# Mutating a minibinder against ribosome-binding factor A

The target was ribosome-binding factor A from Sedimentisphaeraceae.

Target sequence: MLENRRKLRMARIIKEVVSDAIQNHLSDPRIQGFVSVTEVELTPDLRNASVHLSFIPEDTAEITLRAIKHARGHIQTLLAHELNIRFCPIISFHEDLKYKKAGETLKIIEKIADELHKKDAEQNIQDQDTEDIK

Starting binder: SRIRRRVYGLFRELMRVLRASRDPEAAELAELAKNLYQIREHAFTPQQFRIVESYVRPLLERARQLQ

Backbone model:
């Protein structure tokens, strides 16, 4: 339907603008880690937009979401200016729990990286000769 | 951009190596790679792509050790 096309286009624009605002236009030190806009849901009348966010690592989620919600008005203003329209959907922020395991993924990869670095360091010491006293 | 293309290339190489591996660990690494790829889908800035790259490279290094 034509209305569905308008919603999808608007949702994509909101996703892009809000992502840029979070990354580049908020200086709050409570915004930590990797924050991603995963979904934007618009009401049929296009008056409200629910912005779903994932937080990586997950333990940053509560603090970072609170900071983003505190900046809602600022983000709303940036969106309205970018859209350059008389009526801008009112945004709200929600955690997307679908990606909760993504933070666990990053922690596991960090452990793998640490093991690789430890192995390289141990190998390098062994190759440097036994002049180092035990 | 250049960083985006590099990250995509790293994922492609990682999956190529993991698909060729018969090591049981390869399946675990493939699941990690899948999850990381979903995170990459939401990266927009060069800094975000550099962060993703920093996770893909250890996975690729580990995957190559399985060969």

All structures and binding outcomes here are computed predictions, not experimental measurements.

## Step 1: H to N at position 42, I to F at position 51

Together, these mutations were predicted to strengthen binding, and they became the baseline. In the binder's third helix, I51 had made no steady contact, whereas F51 lay against target F34 and L106, plausibly covering a hydrophobic patch. In the second helix, N42 kept the histidine's contact with target T38 and replaced its hydrogen bond to the V37 backbone with bonds to Y99 and, through the backbone, S36. Binder Q48 also gained a hydrogen bond to the target's V35 backbone. Neither mutation could be credited alone.

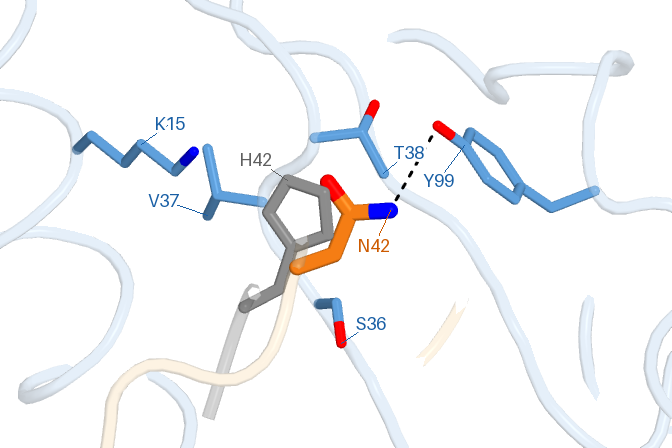
H to N at position 42 near target S36, V37, T38 and Y99, with the old side chain gray, the new one orange and target residues blue. Each close-up shows one of several predicted models, with close polar atoms joined by dashes; some don't hold up in repeat predictions, and the text doesn't count them.

## Step 2: F to K at position 51, L to H at position 59, E to Q at position 61

Predicted binding weakened sharply, and the baseline stayed. No reliable complex emerged, so the new contacts were unknown. Binder F51 had covered target F34 and L106, and binder L59 had rested on target I109. Making both polar probably cost more than could be gained by removing binder E61's charge near target D120.

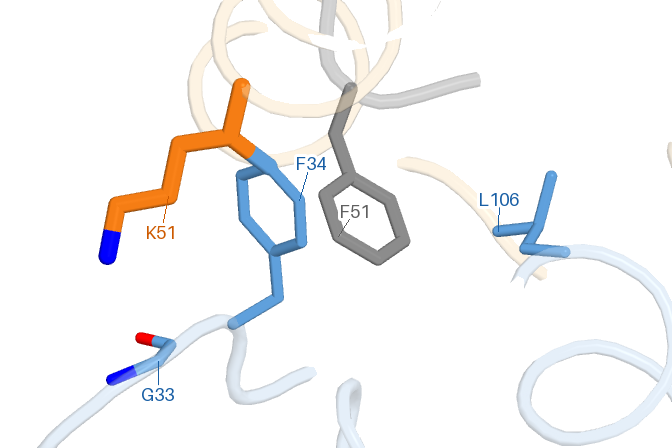
F to K at position 51, with target G33, F34 and L106.

## Step 3: R to A at position 40, T to V at position 45, E to R at position 61

This combination was predicted to strengthen binding and was carried forward. In the binder's loop, T45 had touched only target Q23, while the similarly sized but nonpolar V45 also reached S19 and D20. Binder R61 kept the contact with target L116 and turned a likely repulsion with D120 into a salt bridge. Neither residue at position 40 touched the target steadily. Better packing and charge pairing may both have helped.

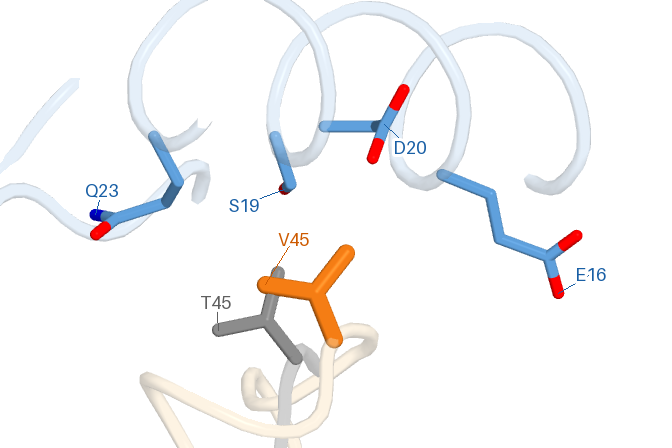
T to V at position 45, with target E16, S19, D20 and Q23.

## Step 4: N to Y at position 35, Y to K at position 55

The pair weakened predicted binding and was dropped. Binder Y35 still touched target T105, but its hydrogen bond moved from there to K101. Binder K55 still met target L106 and I109, and formed a salt bridge with E110 where the tyrosine had hydrogen-bonded. A flexible lysine may cover that surface less well than a ring, although either mutation could have been responsible.

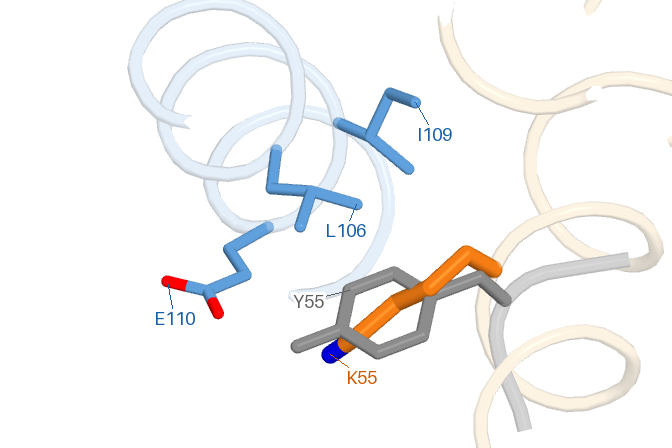
Y to K at position 55, with target L106, I109 and E110.

## Step 5: F to E at position 51

Glutamate here was predicted to weaken binding, so F51 stayed. Binder E51 only grazed target F34 and no longer reached L106. Because this mutation came alone, it supported the inference that this hydrophobic patch suits an aromatic ring better than a charge.

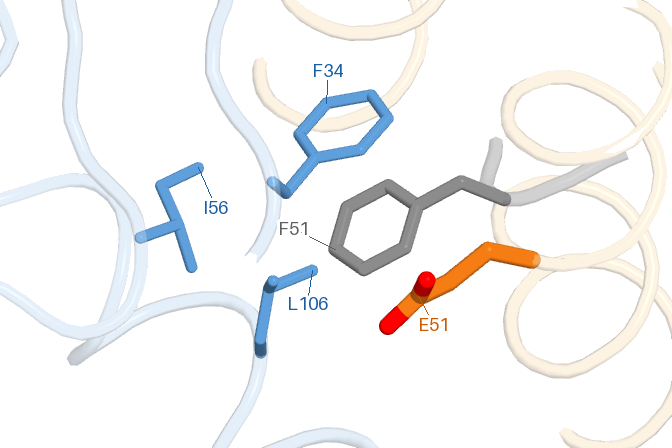
F to E at position 51, with target F34, I56 and L106.

## Step 6: V to N at position 45

The prediction was for weaker binding, and the baseline kept valine. Binder V45 had nestled against target S19, D20 and Q23, but N45 merely brushed Q23. Binder Q47 also lost its hydrogen bond to target N24. Even polar residues offer carbon atoms to pack against, and valine apparently fitted these better.

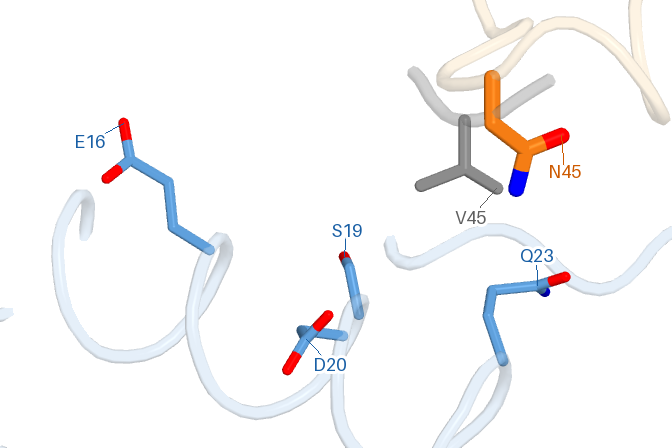
V to N at position 45, with target E16, S19, D20 and Q23.

## Step 7: R to A at position 50

Alanine was predicted to strengthen binding and joined the baseline. Neither residue at this position in the third helix made steady contact with the target. Binder R62 was no longer close to the like-charged target K119, but the contacts offered no direct explanation.

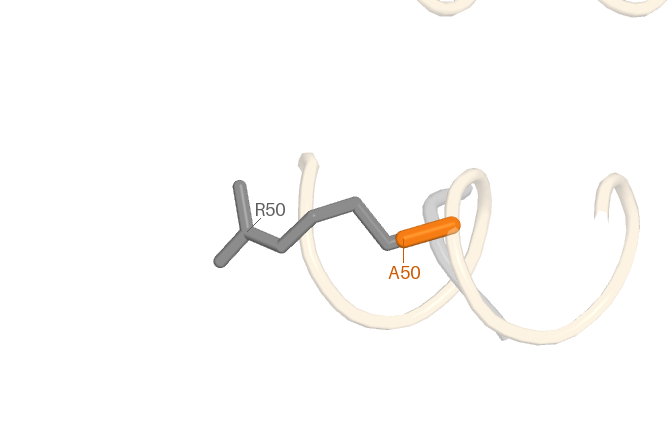
R to A at position 50, with no target residue near enough to draw.

## Step 8: V to T at position 45, Q to E at position 47, F to I at position 51

These mutations greatly weakened predicted binding and were discarded. The binder could not be placed with confidence. Positions 45 and 51 had reverted to their starting residues, while E47 replaced a glutamine that had touched target Q23 and hydrogen-bonded to N24. Disturbing both this helix contact and the target's F34 patch may have been too much.

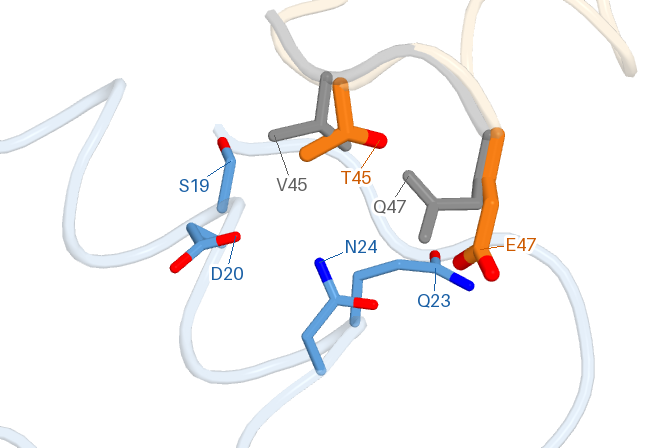
V to T at position 45 and Q to E at position 47, laid onto the earlier design's pose, with target S19, D20, Q23 and N24.

## Step 9: N to R at position 35, V to S at position 45

Much weaker binding was predicted, leaving the baseline unchanged. Binder R35 touched target T105 without the asparagine's hydrogen bond. Binder S45 made no steady contact, and nearby Q47 lost its hold on target Q23 and N24. As in step 6, a polar replacement for valine seemed to loosen the region, though R35 may have contributed.

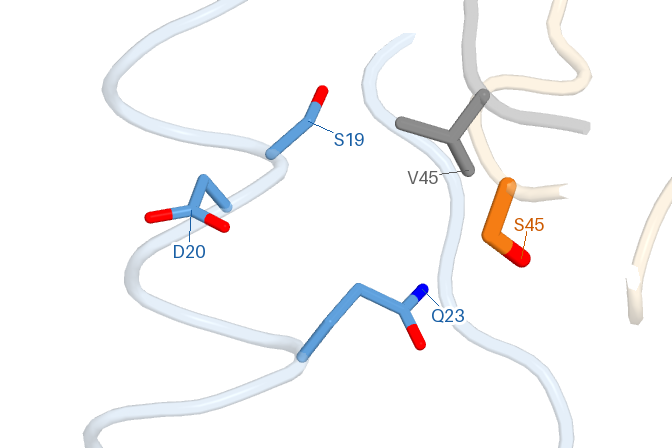
V to S at position 45, with target S19, D20 and Q23.

## Step 10: Q to K at position 48

This single mutation was predicted to weaken binding severely and was not kept. Binder Q48 had lain against target F34 and hydrogen-bonded to the V35 backbone, whereas K48 made no steady contact. Binder N42, V45 and Q47 lost contacts too. The glutamine's neutral amide probably anchored this stretch to the target's strand.

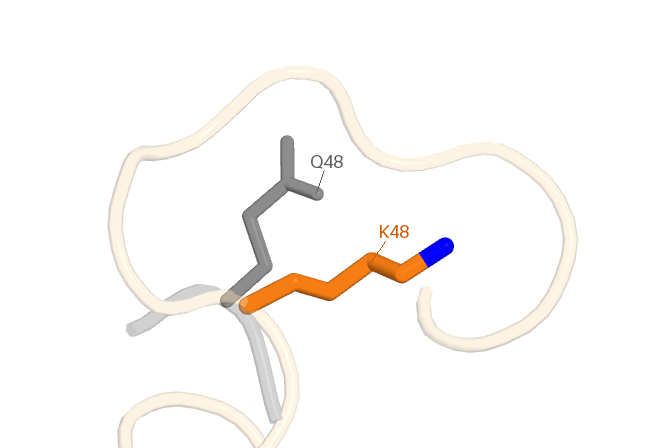
Q to K at position 48, with the old binder laid onto the new pose and no target residue near enough to draw.

## Step 11: A to S at position 43

Predicted binding strengthened, and serine entered the baseline. In the binder's loop, A43 had made no steady contact, and S43 only skimmed target F34. Binder N42 even lost its backbone hydrogen bond to target S36, so the contacts did not account for the gain.

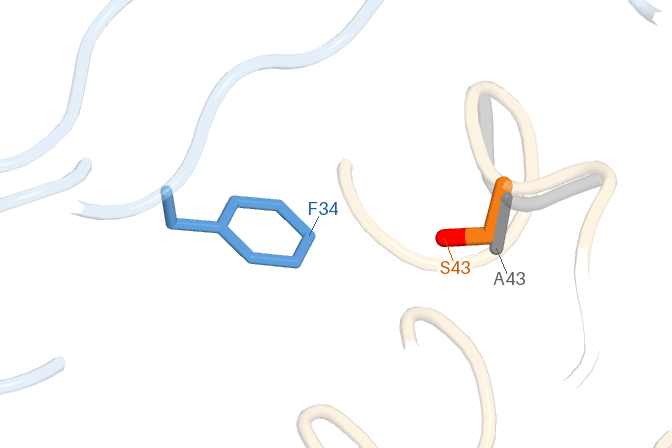
A to S at position 43, with target F34.

## Step 12: N to D at position 35

Aspartate left predicted binding essentially unchanged, and the baseline retained N35. Both residues touched and hydrogen-bonded to target T105. A short side chain able to accept that bond seemed sufficient, whether charged or neutral.

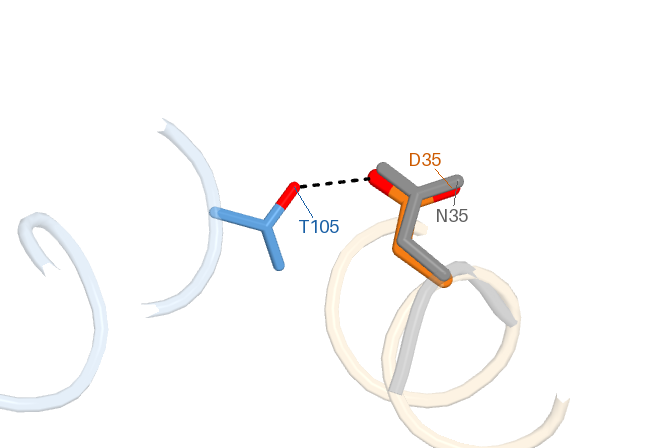
N to D at position 35, with target T105.

## Step 13: N to A at position 42, F to I at position 44, Y to E at position 55

The combination was predicted to weaken binding greatly and was set aside. It gave no dependable pose. Binder N42 had touched target T38, and binder F44 had stretched along target R12, K15, E16 and S19. Binder Y55 had covered target L106 and I109 and bonded to E110, which a glutamate might repel. Any of these losses could have mattered.

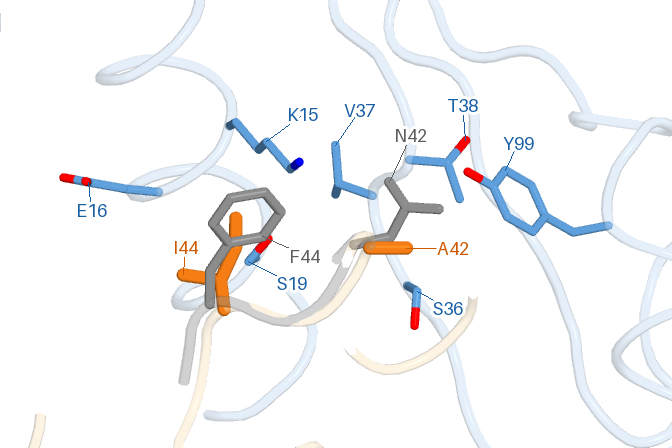
F to I at position 44 and N to A at position 42, with target K15, E16, S19, S36, V37, T38 and Y99.

## Step 14: F to T at position 44

Threonine brought a large drop in predicted binding, so F44 remained. Binder T44 made no steady contact, and the pose shifted, separating binder I39 from target F34, N42 from T38 and V45 from S19. The ring had probably steadied the loop by lying on the carbon-rich stems of target R12, K15 and E16.

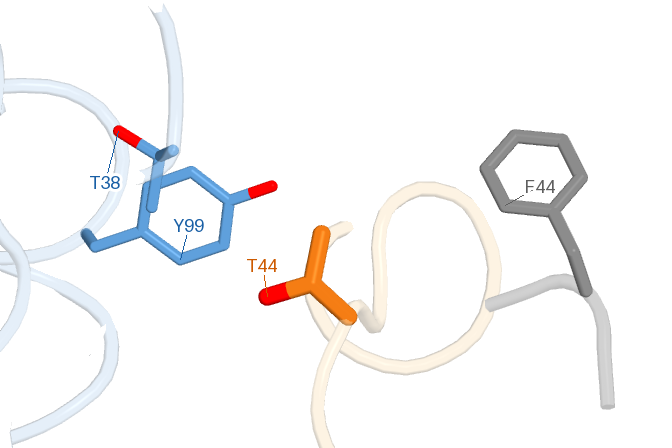
F to T at position 44, with the old binder laid onto the new pose and target T38 and Y99 drawn.

## Step 15: F to V at position 44, Q to N at position 48, Y to D at position 55

Binding was predicted to be far weaker, and the baseline stood. No trustworthy complex was available to inspect. Binder V44 lacked the ring's reach, N48 may have been too short to bond to the target's V35 backbone, and D55 risked repelling target E110. Their effects could not be separated.

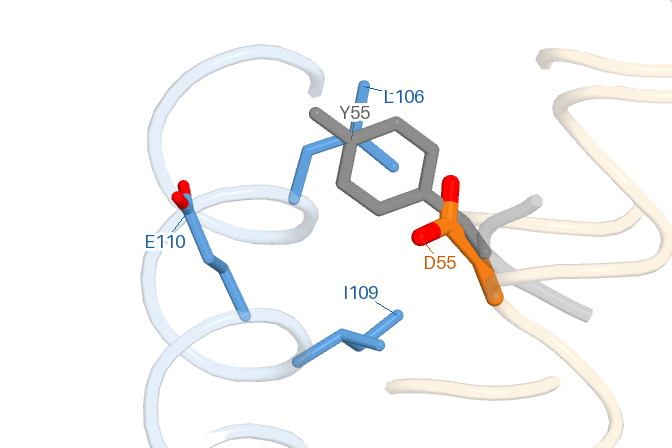
Y to D at position 55, with target L106, I109 and E110.

## Step 16: S to F at position 43

Phenylalanine was predicted to weaken binding substantially and was rejected. Where serine had skimmed target F34, binder F43 pressed against target F34, V35, S36, S54, F55, I56 and Y99, with a backbone hydrogen bond to S36. However, binder L32 lost its contact with target T105, N35 its hydrogen bond there, and I39 its contact with F34. The bulky ring apparently made new contacts by displacing more useful ones.

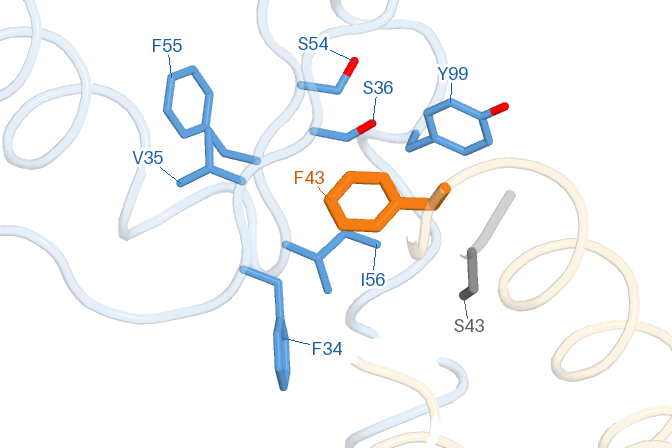
S to F at position 43, with the old binder laid onto the new pose and target F34, V35, S36, S54, F55, I56 and Y99 drawn.

## Step 17: L to Y at position 29, N to V at position 42, F to H at position 51

Predicted binding fell steeply, and none of these was kept. Binder Y29 sat more firmly on target I112 than leucine had, but V42 only grazed target T38 and its surroundings. Binder H51 retained target F34 while losing L106, suggesting that a smaller, more polar ring could not span the patch, though it was not tested alone.

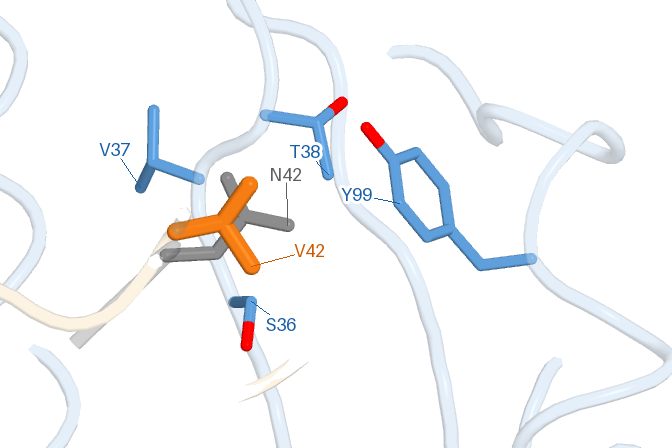
N to V at position 42, with target S36, V37, T38 and Y99.

## Step 18: F to V at position 51, R to E at position 61

This pair was predicted to weaken binding markedly, and the baseline held. Binder V51 reached target F34 but not L106. Binder E61 still touched target L116 but replaced the salt bridge to D120 with neighboring negative charges. Both changes plausibly hurt.

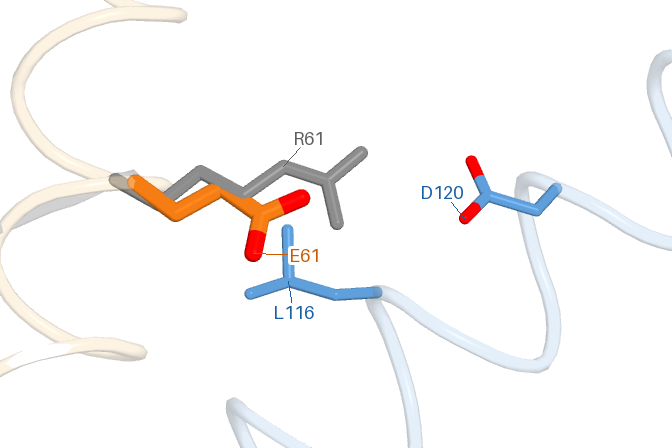
R to E at position 61, with target L116 and D120.

## Step 19: L to E at position 32

Glutamate weakened predicted binding considerably, so leucine stayed. In the binder's second helix, L32 had fitted against target T105, I108 and I109. E32 hydrogen-bonded to T105 and touched I108 but lost I109. The new bond probably could not repay the cost of placing a charge on this hydrophobic face.

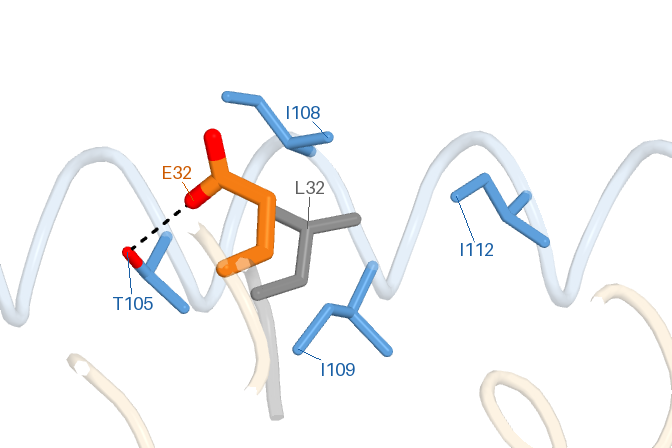
L to E at position 32, with target T105, I108, I109 and I112.

## The final design

The best design was the baseline from step 11, carrying the mutations from steps 1, 3, 7 and 11. It was predicted to bind far more strongly than the starting binder, with a confidently modelled interface.

Final binder: SRIRRRVYGLFRELMRVLRASRDPEAAELAELAKNLYQIAENSFVPQQFAFVESYVRPLLRRARQLQ

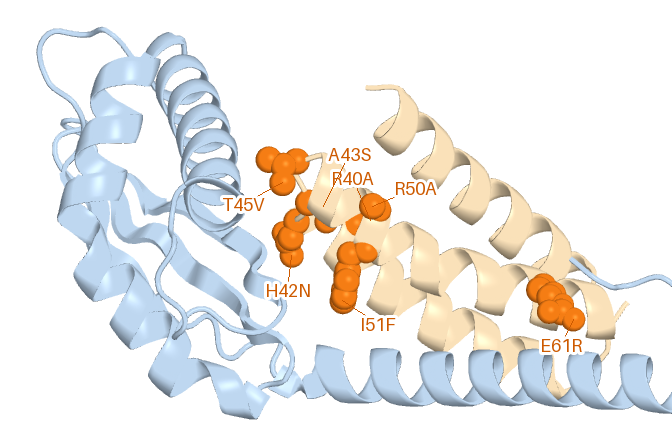
The whole final complex, with the target pale blue, the binder pale orange and side chains that differ from the start shown as orange spheres.

## What this target wants from a binder

The predictions favored hydrophobic cover along the target helix running from T105 to L116. Binder L32 lay on T105, I108 and I109, while F51 bridged L106 and the strand residue F34. Binder Y55 covered L106 and I109 and bonded to E110, although it was never mutated alone. Binder I39, P58, L59 and R62 completed this surface.

In the binder's loop, the predictions favored a large ring at position 44 against target R12, K15, E16 and S19, and valine at position 45 against S19, D20 and Q23. Position 43 suited a small residue.

The favored polar residues had specific partners: binder Q48 with the target's V35 backbone, N or D at position 35 with T105, and, on less direct evidence, Q47 with N24 and R61 with D120.

The predictions argued against glutamate at binder positions 32 and 51, lysine at 48, shrinking the rings at 44 and 51, polar replacements at 45, and bulk at 43, even when that bulk added contacts.